Engineer: The target is the phosphate uptake regulator PhoU from Ignisphaera aggregans.

Target sequence: MTSDIVEPEIERVRLSLAEENIIEQIRNYMLRIHDVLQELETVLDDLFKDKRESARARLVKVYENFRSIYSTQSALARYVAKVSISISNGHYYLSMIDTLNSLTSGIHRLLLSLGLLSSARTSLGENTMLSLDTIVKQFREHTSHICVTLRLLVENPAKIPSTASMMEKSFDNMLFTLRTLYLDSNRVSQDPLLMNLLALLSALAHNLYDIGEKTVWLYAMRAP

Starting minibinder: MSDFFSSDGSDEKFAFNLASRLINFLDDEDLDRLYEALERYEDSGGSPESLEDLKRVLMEFLA

The predicted pose of the binder on its target:
């Protein structure tokens, strides 16, 4: 009995080397998004404590770090486009890249909208500031779940149903926070900056959910 | 055309409101241009010169 190869019952579950590389590059990109969101939590903590100058200085650094991500996004998109024609489910990886691009664009707008909010000197209610702080923490937490799920796709796919459940709960929590923000804004006359920010936050929550769902679908499509 | 902005101190409010609305329609390059104008305004402490620069950048997006 040779132990050279064990092929037939494993092949349908295993990723190709090209697929593993795409997933790893997507995970590395999402880790950079995670770090931007983590720094943004600190910006909002400073704003909540009425430390406007500290928040502005930190936001400048966060923005500059975010700007460096665009070259990575472009390189990743070009790479996936090139290899997708040679792998099964290549169109699905292209779909993930499109959603990732939407997420990145949404974060760009979020950073700018927070910059405007910081500059406007408009007083926000304490509950509104707390909810803004909460939703950004929830975005970071969901991004962390996506990164774990992408790692598990390669290393231990059997655990993905557990992280899929966690991402579903995480999205429910984001929707609850967004509804709270919406209700608070309607009880107090809010300026247009906050209303536009709420729309951006809603779109971001859905982008994060969509990326998470697409990650789970990569597992589901390969299950026997 | 200059009716978008008044000289009575509400120009800052109108500029920020306009910028907020435009964010959804700008590409990443124009978002960067808006960010840089906003940072120059903040670095100057809200100088009249930097406010006029911010207003000019916003009007260019509308052209």
């Amino acid at each position: 009995m040779t132990s050279d190869i064990v092929e037939p019952e494993i092949e349908r579950v295993r990723l190709s080397l090209a697929e593993e590389n795409i997933i790893e590059q997507i995970r590395n990109y999402m880790l950079r998004i995670h770090d931007v969101l983590q720094e943004l939590e600190t910006v909002l903590d400073d704003l909540f404590k009425d430390k406007r100058e500290s928040a502005r200085a930190r936001l400048v650094k966060v923005y500059e770090n975010f700007r460096s991500i665009y070259s990575t996004q472009s390189a990743l998109a070009r790479y996936v486009a090139k290899v997708s024609i040679s792998i099964s489910n290549g169109h699905y990886y292209l779909s993930m890249i499109d959603t990732l691009n939407s997420l990145t664009s949404g974060i760009h707008r979020l950073l700018l909208s927070l910059g405007l909010l910081s500059s406007a000197r408009t007083s926000l209610g304490e509950n509104t500031m707390l909810s803004l702080d909460t939703i950004v923490k929830q975005f970071r937490e969901h991004t962390s779940h996506i990164c774990v799920t992408l790692r598990l796709l390669v290393e231990n796919p059997a655990k993905i149903p557990s992280t899929a459940s966690m991402m579903e709960k995480s999205f429910d929590n984001m929707l609850f926070t967004l509804r709270t923000l919406y209700l608070d804004s309607n009880r107090v006359s809010q300026d247009p900056l906050l209303m536009n920010l709420l729309a951006l936050l809603s779109a971001l929550a859905h982008n994060l959910y969509d990326i998470g769902e697409k990650t789970v679908w990569l597992y589901a499509m390969r299950a026997p | 055309m200059s009716d978008f902005f008044s000289s009575d101190g509400s120009d800052e409010k109108f500029a920020f409101n306009l910028a907020s609305r435009l964010i959804n329609f700008l590409d990443d390059e124009d978002l960067d241009r808006l960010y840089e104008a906003l940072e120059r305004y903040e670095d100057s402490g809200g100088s009249p010169e930097s406010l006029e620069d911010l207003k000019r950048v916003l009007m260019e997006f509308l052209a």

Analyst: Every structure and binding outcome here is a computed prediction, and none is measured.

Engineer: Would swapping the starting design for the F16T variant improve our hit?

Analyst: No, it's a predicted setback. F16, in the binder's first helix, lies against target L116, S119 and A120, whereas threonine only grazes L116. Binder E12 picks up target R121, but binder L38 loses target G115. The small, polar side chain probably covers too little of the patch the ring occupied.

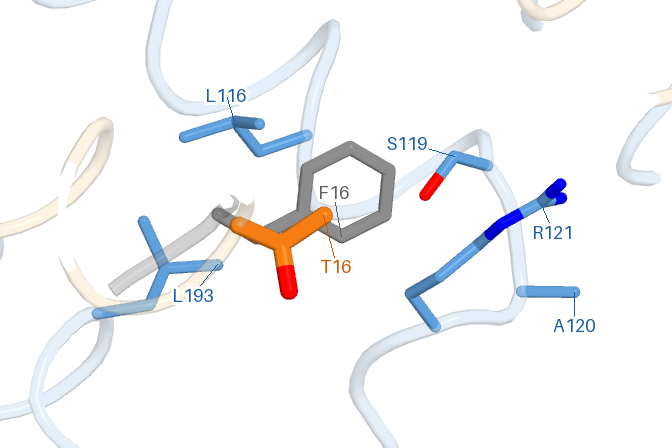
F16T is shown near target L116, S119 and A120, with the old side chain gray, the new one orange and target residues blue. Each close-up shows one of several predicted models, with close polar atoms joined by dashes; the discussion ignores those that don't recur across predictions.

Engineer: Does A19I leave binding unchanged?

Analyst: No, predicted binding goes down. Both side chains rest on target L116 from the first helix, so the extra bulk reaches nothing new, and binder L31 loses contact with target L112. Isoleucine may be crowding a close fit.

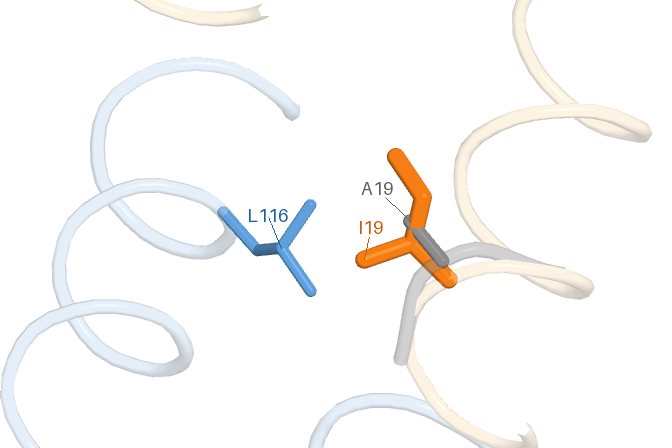
A19I is shown beside target L116.

Engineer: Would N24Q count as an affinity-maturing mutation?

Analyst: Yes, it matures predicted affinity. N24, late in the first helix, only brushes target R109, N196 and L200. Glutamine hydrogen-bonds to the backbone of N196 and leans on L200, while binder F16 gains target L193. One more methylene seems to give the amide the reach it needs. This design becomes the parent.

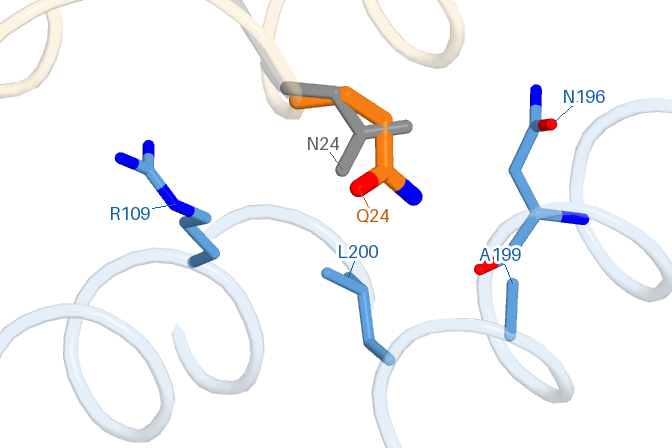
N24Q is shown with target R109, N196 and L200.

Engineer: How does L38N compare with that parent?

Analyst: It probably underperforms. L38, in the binder's second helix, sits against target L116. Asparagine keeps that contact and adds a hydrogen bond to target S119, but binder Q24 loses both its contacts. A polar amide is likely a poor partner for a leucine, even with an extra bond.

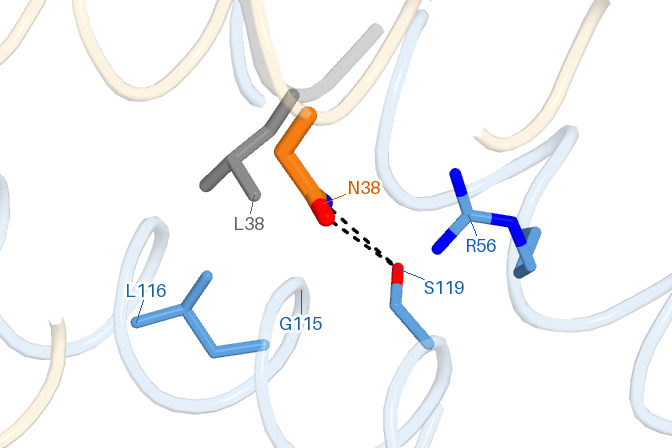
L38N is shown with target G115, L116 and S119.

Engineer: Weaker or stronger: the binder with D28Y, L34V and L38K?

Analyst: Much weaker in the prediction, which finds no reliable binding arrangement. In the parent, D28 touches target Y70 and hydrogen-bonds to target H108, while L34 and L38 cover target L112 and L116. Three sites on the second helix change at once, so this design can't single out a cause.

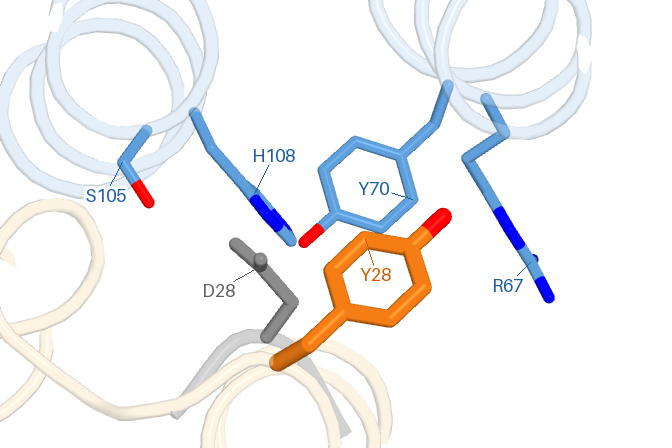
D28Y, laid onto the parent's pose, is shown near target Y70 and H108.

Engineer: Would replacing the parent with Y35R be an improvement?

Analyst: No, it's a large predicted setback, and the binder can't be placed with confidence. Y35, in the second helix, nestles against target Y63 and L112. Arginine presumably suits that surface badly, trading an aromatic face for a charge that prefers water.

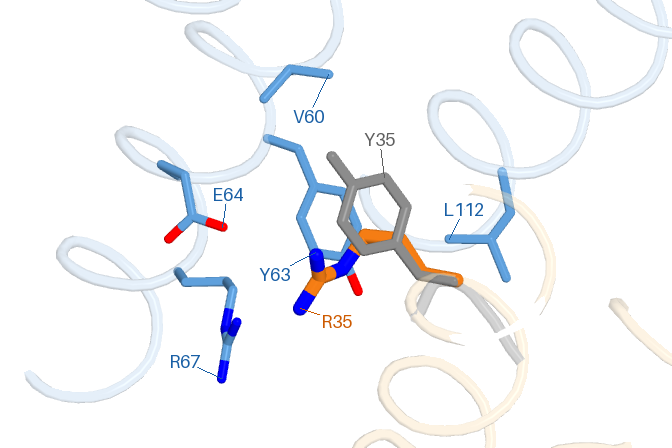
Y35R, laid onto the parent's pose, is shown with target Y63, R67 and L112.

Engineer: Do I23Q, D28F and L38W together leave binding as it is?

Analyst: No, modelled binding drops sharply, leaving no convincing complex. The parent's I23 reaches from the first helix to target R109, L112 and L116, and its backbone bonds to R109. Glutamine makes that largely oily site polar, while bulky rings replace D28 by target H108 and L38 by target L116. Any of these could contribute.

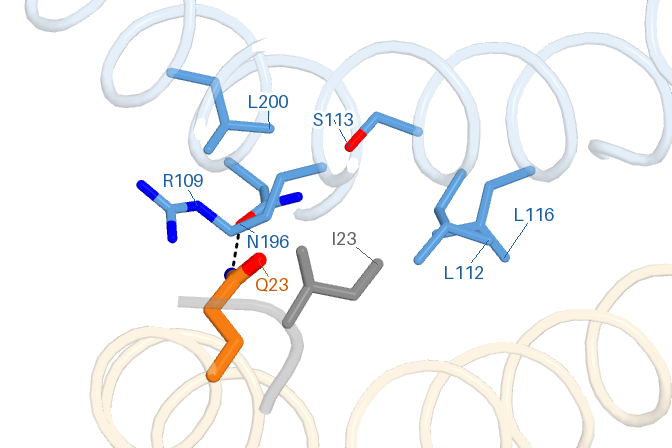
I23Q is shown with target R109, L112, S113 and L116.

Engineer: Is L26R an affinity-maturing mutation?

Analyst: No, it badly erodes predicted affinity, and the pose becomes uncertain. L26 sits in the loop between the first two helices and hydrogen-bonds to target R109 through its backbone. Arginine could make that bond too, so the contact alone doesn't explain the loss. The leucine side chain may hold the loop in shape.

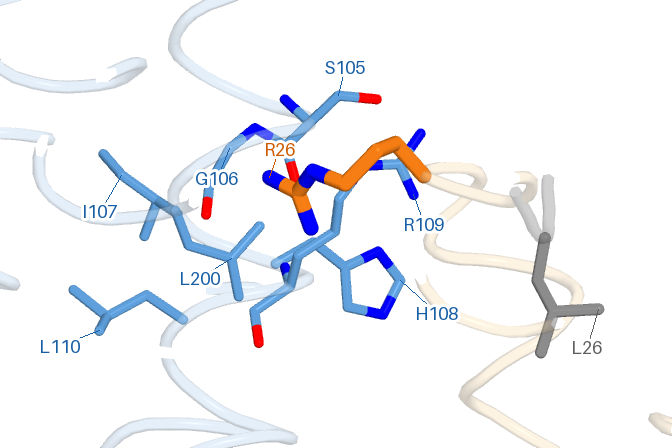
L26R, laid onto the parent's pose, is shown near target S105, H108 and R109.

Engineer: How does L34R measure up against the parent?

Analyst: It probably falls far short, with no dependable docking. L34 meets target L112 from the second helix, as Y35 does. Putting a charge against that leucine likely disrupts the hydrophobic center of the interface.

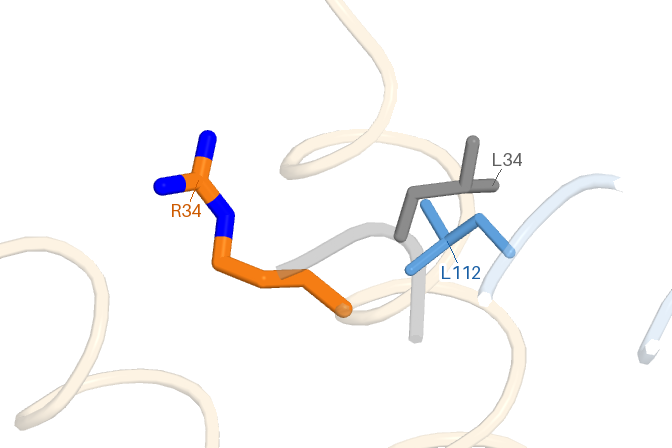
L34R, laid onto the parent's pose, is shown beside target L112.

Engineer: Is the binder weaker or stronger with S20A?

Analyst: Neither, as predicted. Alanine keeps this first-helix position against target L193 but gives up serine's hydrogen bond to target N196. Binder Q24 also loses its bond to N196, and binder F16 and I23 each shed a contact. The hydroxyl looks dispensable, perhaps because alanine favors a helix. The parent keeps S20.

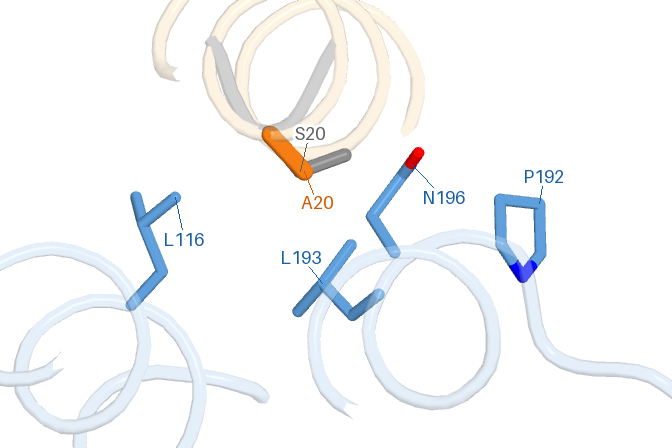
S20A is shown with target P192, L193 and N196.

Engineer: Would switching to L26P improve our hit?

Analyst: No, the prediction is a major setback, without a trustworthy pose. Proline restricts the backbone that bonded to target R109 and removes the leucine side chain. As with arginine, a disturbed loop is a plausible cause.

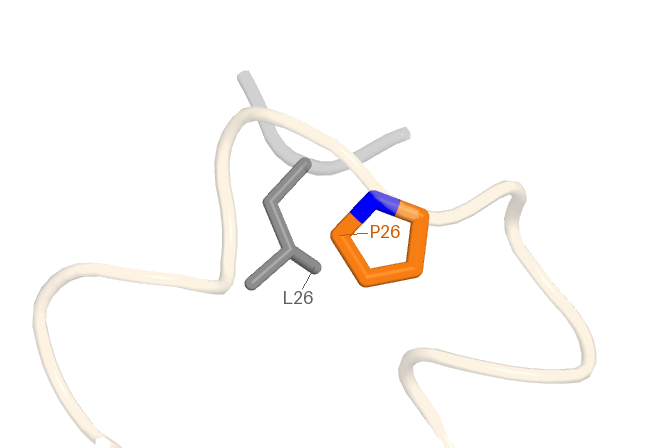
L26P is shown with no target residue close enough to be drawn.

Engineer: Is binding unchanged with L38K alone?

Analyst: No, computed binding falls steeply, and no clear binding mode remains. Lysine brings a charge to where leucine met target L116, and fares worse than neutral asparagine did. Both results suggest that this site wants a nonpolar side chain. L38K could also account for the loss with D28Y and L34V, leaving their own effects unknown.

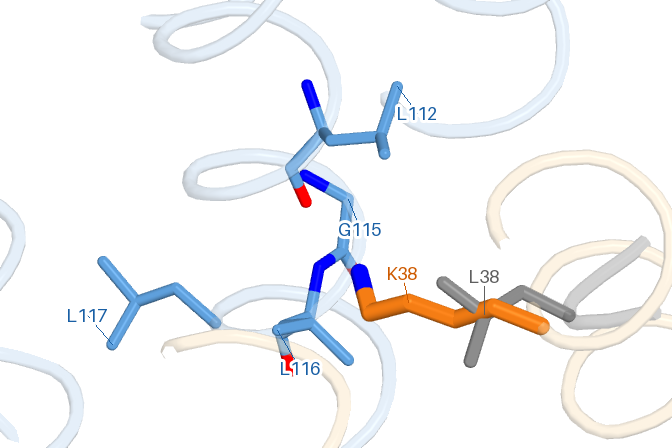
L38K, laid onto the parent's pose, is shown with target L112, G115 and L116.

Engineer: Does D28L mature affinity?

Analyst: No, predicted affinity stays about flat. At the start of the second helix, leucine still touches target Y70 but lacks aspartate's hydrogen bond to target H108. Binder D32 loses its bond to H108 too, and binder F16 leaves target L193. Nonpolar contact with Y70 may be enough here. D28 stays in the parent.

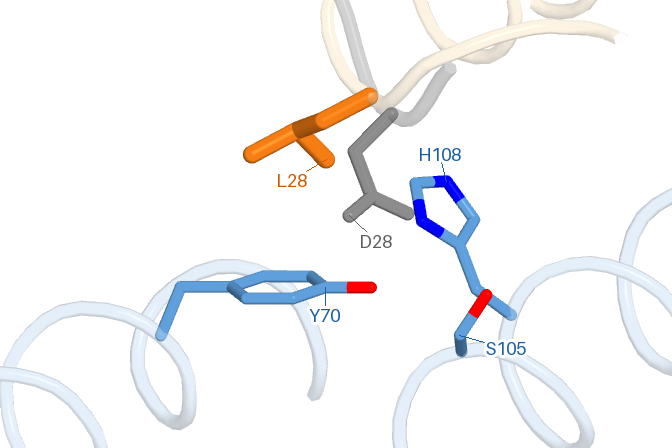
D28L is shown with target Y70, S105 and H108.

Engineer: How do F16W, E36M and E42D together compare with the parent?

Analyst: They probably do far worse. W16 keeps target L116, S119 and A120 and bonds to the L116 backbone, but loses target L193. On the second helix, M36 forfeits the salt bridge to target R67. The shorter D42 still bonds to target S119 but no longer forms a salt bridge with target R56. Binder R21 gains target P192, while binder Q24 loses both contacts. The missing charge pairs are plausible causes, though no mutation is isolated.

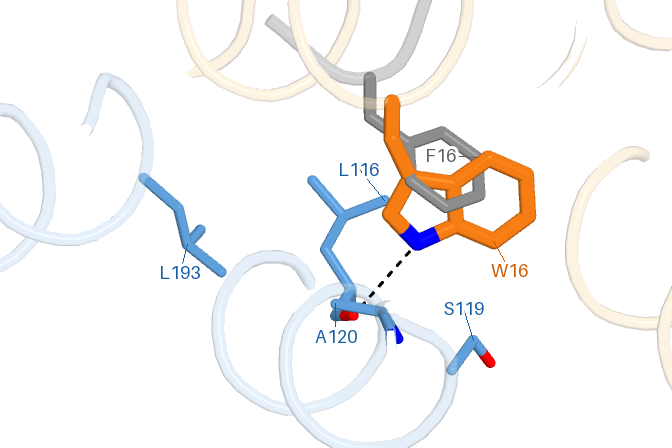
F16W is shown with target L116, S119, A120 and L193.

Engineer: Weaker or stronger with L26A?

Analyst: Far weaker by prediction, and the binder's placement is unresolved. Alanine adds no charge and leaves the backbone free to bond to target R109, yet it fares like arginine and proline. That points to the leucine side chain itself, perhaps as an anchor for the loop in the binder's core.

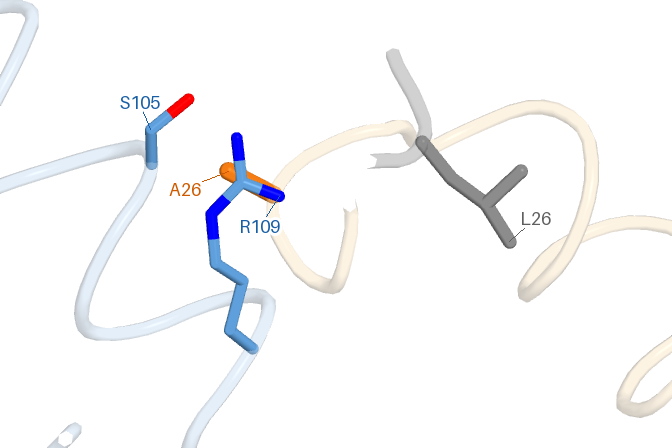
L26A, laid onto the parent's pose, is shown near target S105 and R109.

Engineer: Would trading the parent for Y35W be a step up?

Analyst: Yes, it's a predicted improvement. Tryptophan retains tyrosine's contacts with target Y63 and L112 and extends to target L59 and V60. Elsewhere, binder N17 gains target L193 and binder E42 pairs with target R52, although binder F16 loses target L116 and binder Q24 loses its hydrogen bond. The broader ring seems to fill a hydrophobic patch that arginine suited poorly. This is the new parent, carrying N24Q and Y35W.

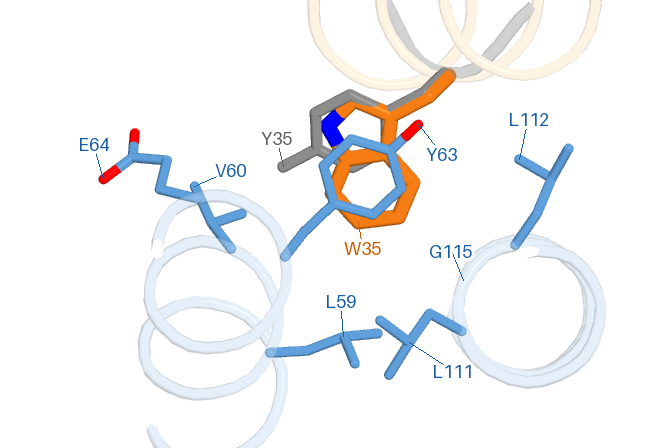
Y35W is shown with target L59, V60, Y63 and L112.

Engineer: Do G9P, R21S and D28P together leave binding unchanged?

Analyst: No, predicted binding goes up, and all three are kept. Position 9, early in the first helix, has no lasting target contact before or after. R21 only skimmed target P192 and N196, whereas S21 hydrogen-bonds to N196. P28 rests on target Y70 in place of aspartate's contacts with target H108. Binder K13 gains a salt bridge to target D191 and binder F16 regains target L116, while binder F16 and N17 lose target L193 and binder I23 loses L116. Prolines near helix starts may stiffen the binder, but the credit belongs to the set.

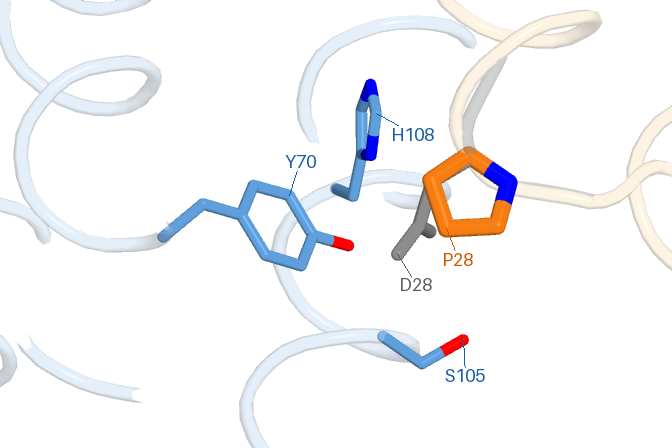
D28P is shown with target Y70, S105 and H108.

Engineer: Which design is best overall?

Analyst: That one, combining G9P, R21S, N24Q, D28P and Y35W. It is predicted to bind far better than the starting design, with a confidently modelled interface.

Final sequence: MSDFFSSDPSDEKFAFNLASSLIQFLDPEDLDRLWEALERYEDSGGSPESLEDLKRVLMEFLA

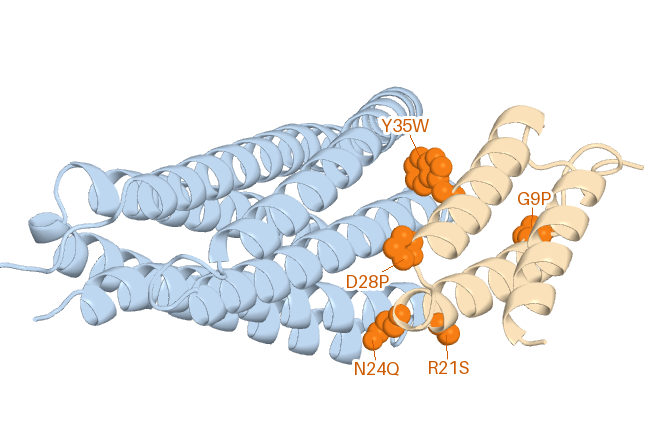
The final complex is shown with the target pale blue, the binder pale orange and side chains that differ from the start as orange spheres.

Engineer: What does this target want from a binder?

Analyst: The predictions favor a hydrophobic center over target L112 and L116, supplied by binder F16, A19, I23, L31, L34, W35 and L38. They favor large aromatics at binder positions 16 and 35, a small side chain at 19, and leucine at 26, whose backbone joins that of I23 in bonding to target R109.

Around that center, the best design places binder Q24 against target L200 and binder S20 and S21 at target N196. Its acidic E12, D32 and E36 pair with the target's R121 and R67, its E42 meets target R56 and S119, and its K13 pairs with target D191. Binder positions 20 and 28 look more forgiving, accepting alanine and leucine respectively.

The predictions argue against shrinking binder F16, enlarging A19, replacing L26, making L38 polar, or putting a positive charge at 34, 35 or 38. They favor added bulk where it reaches fresh hydrophobic surface, as W35 does at target L59 and V60.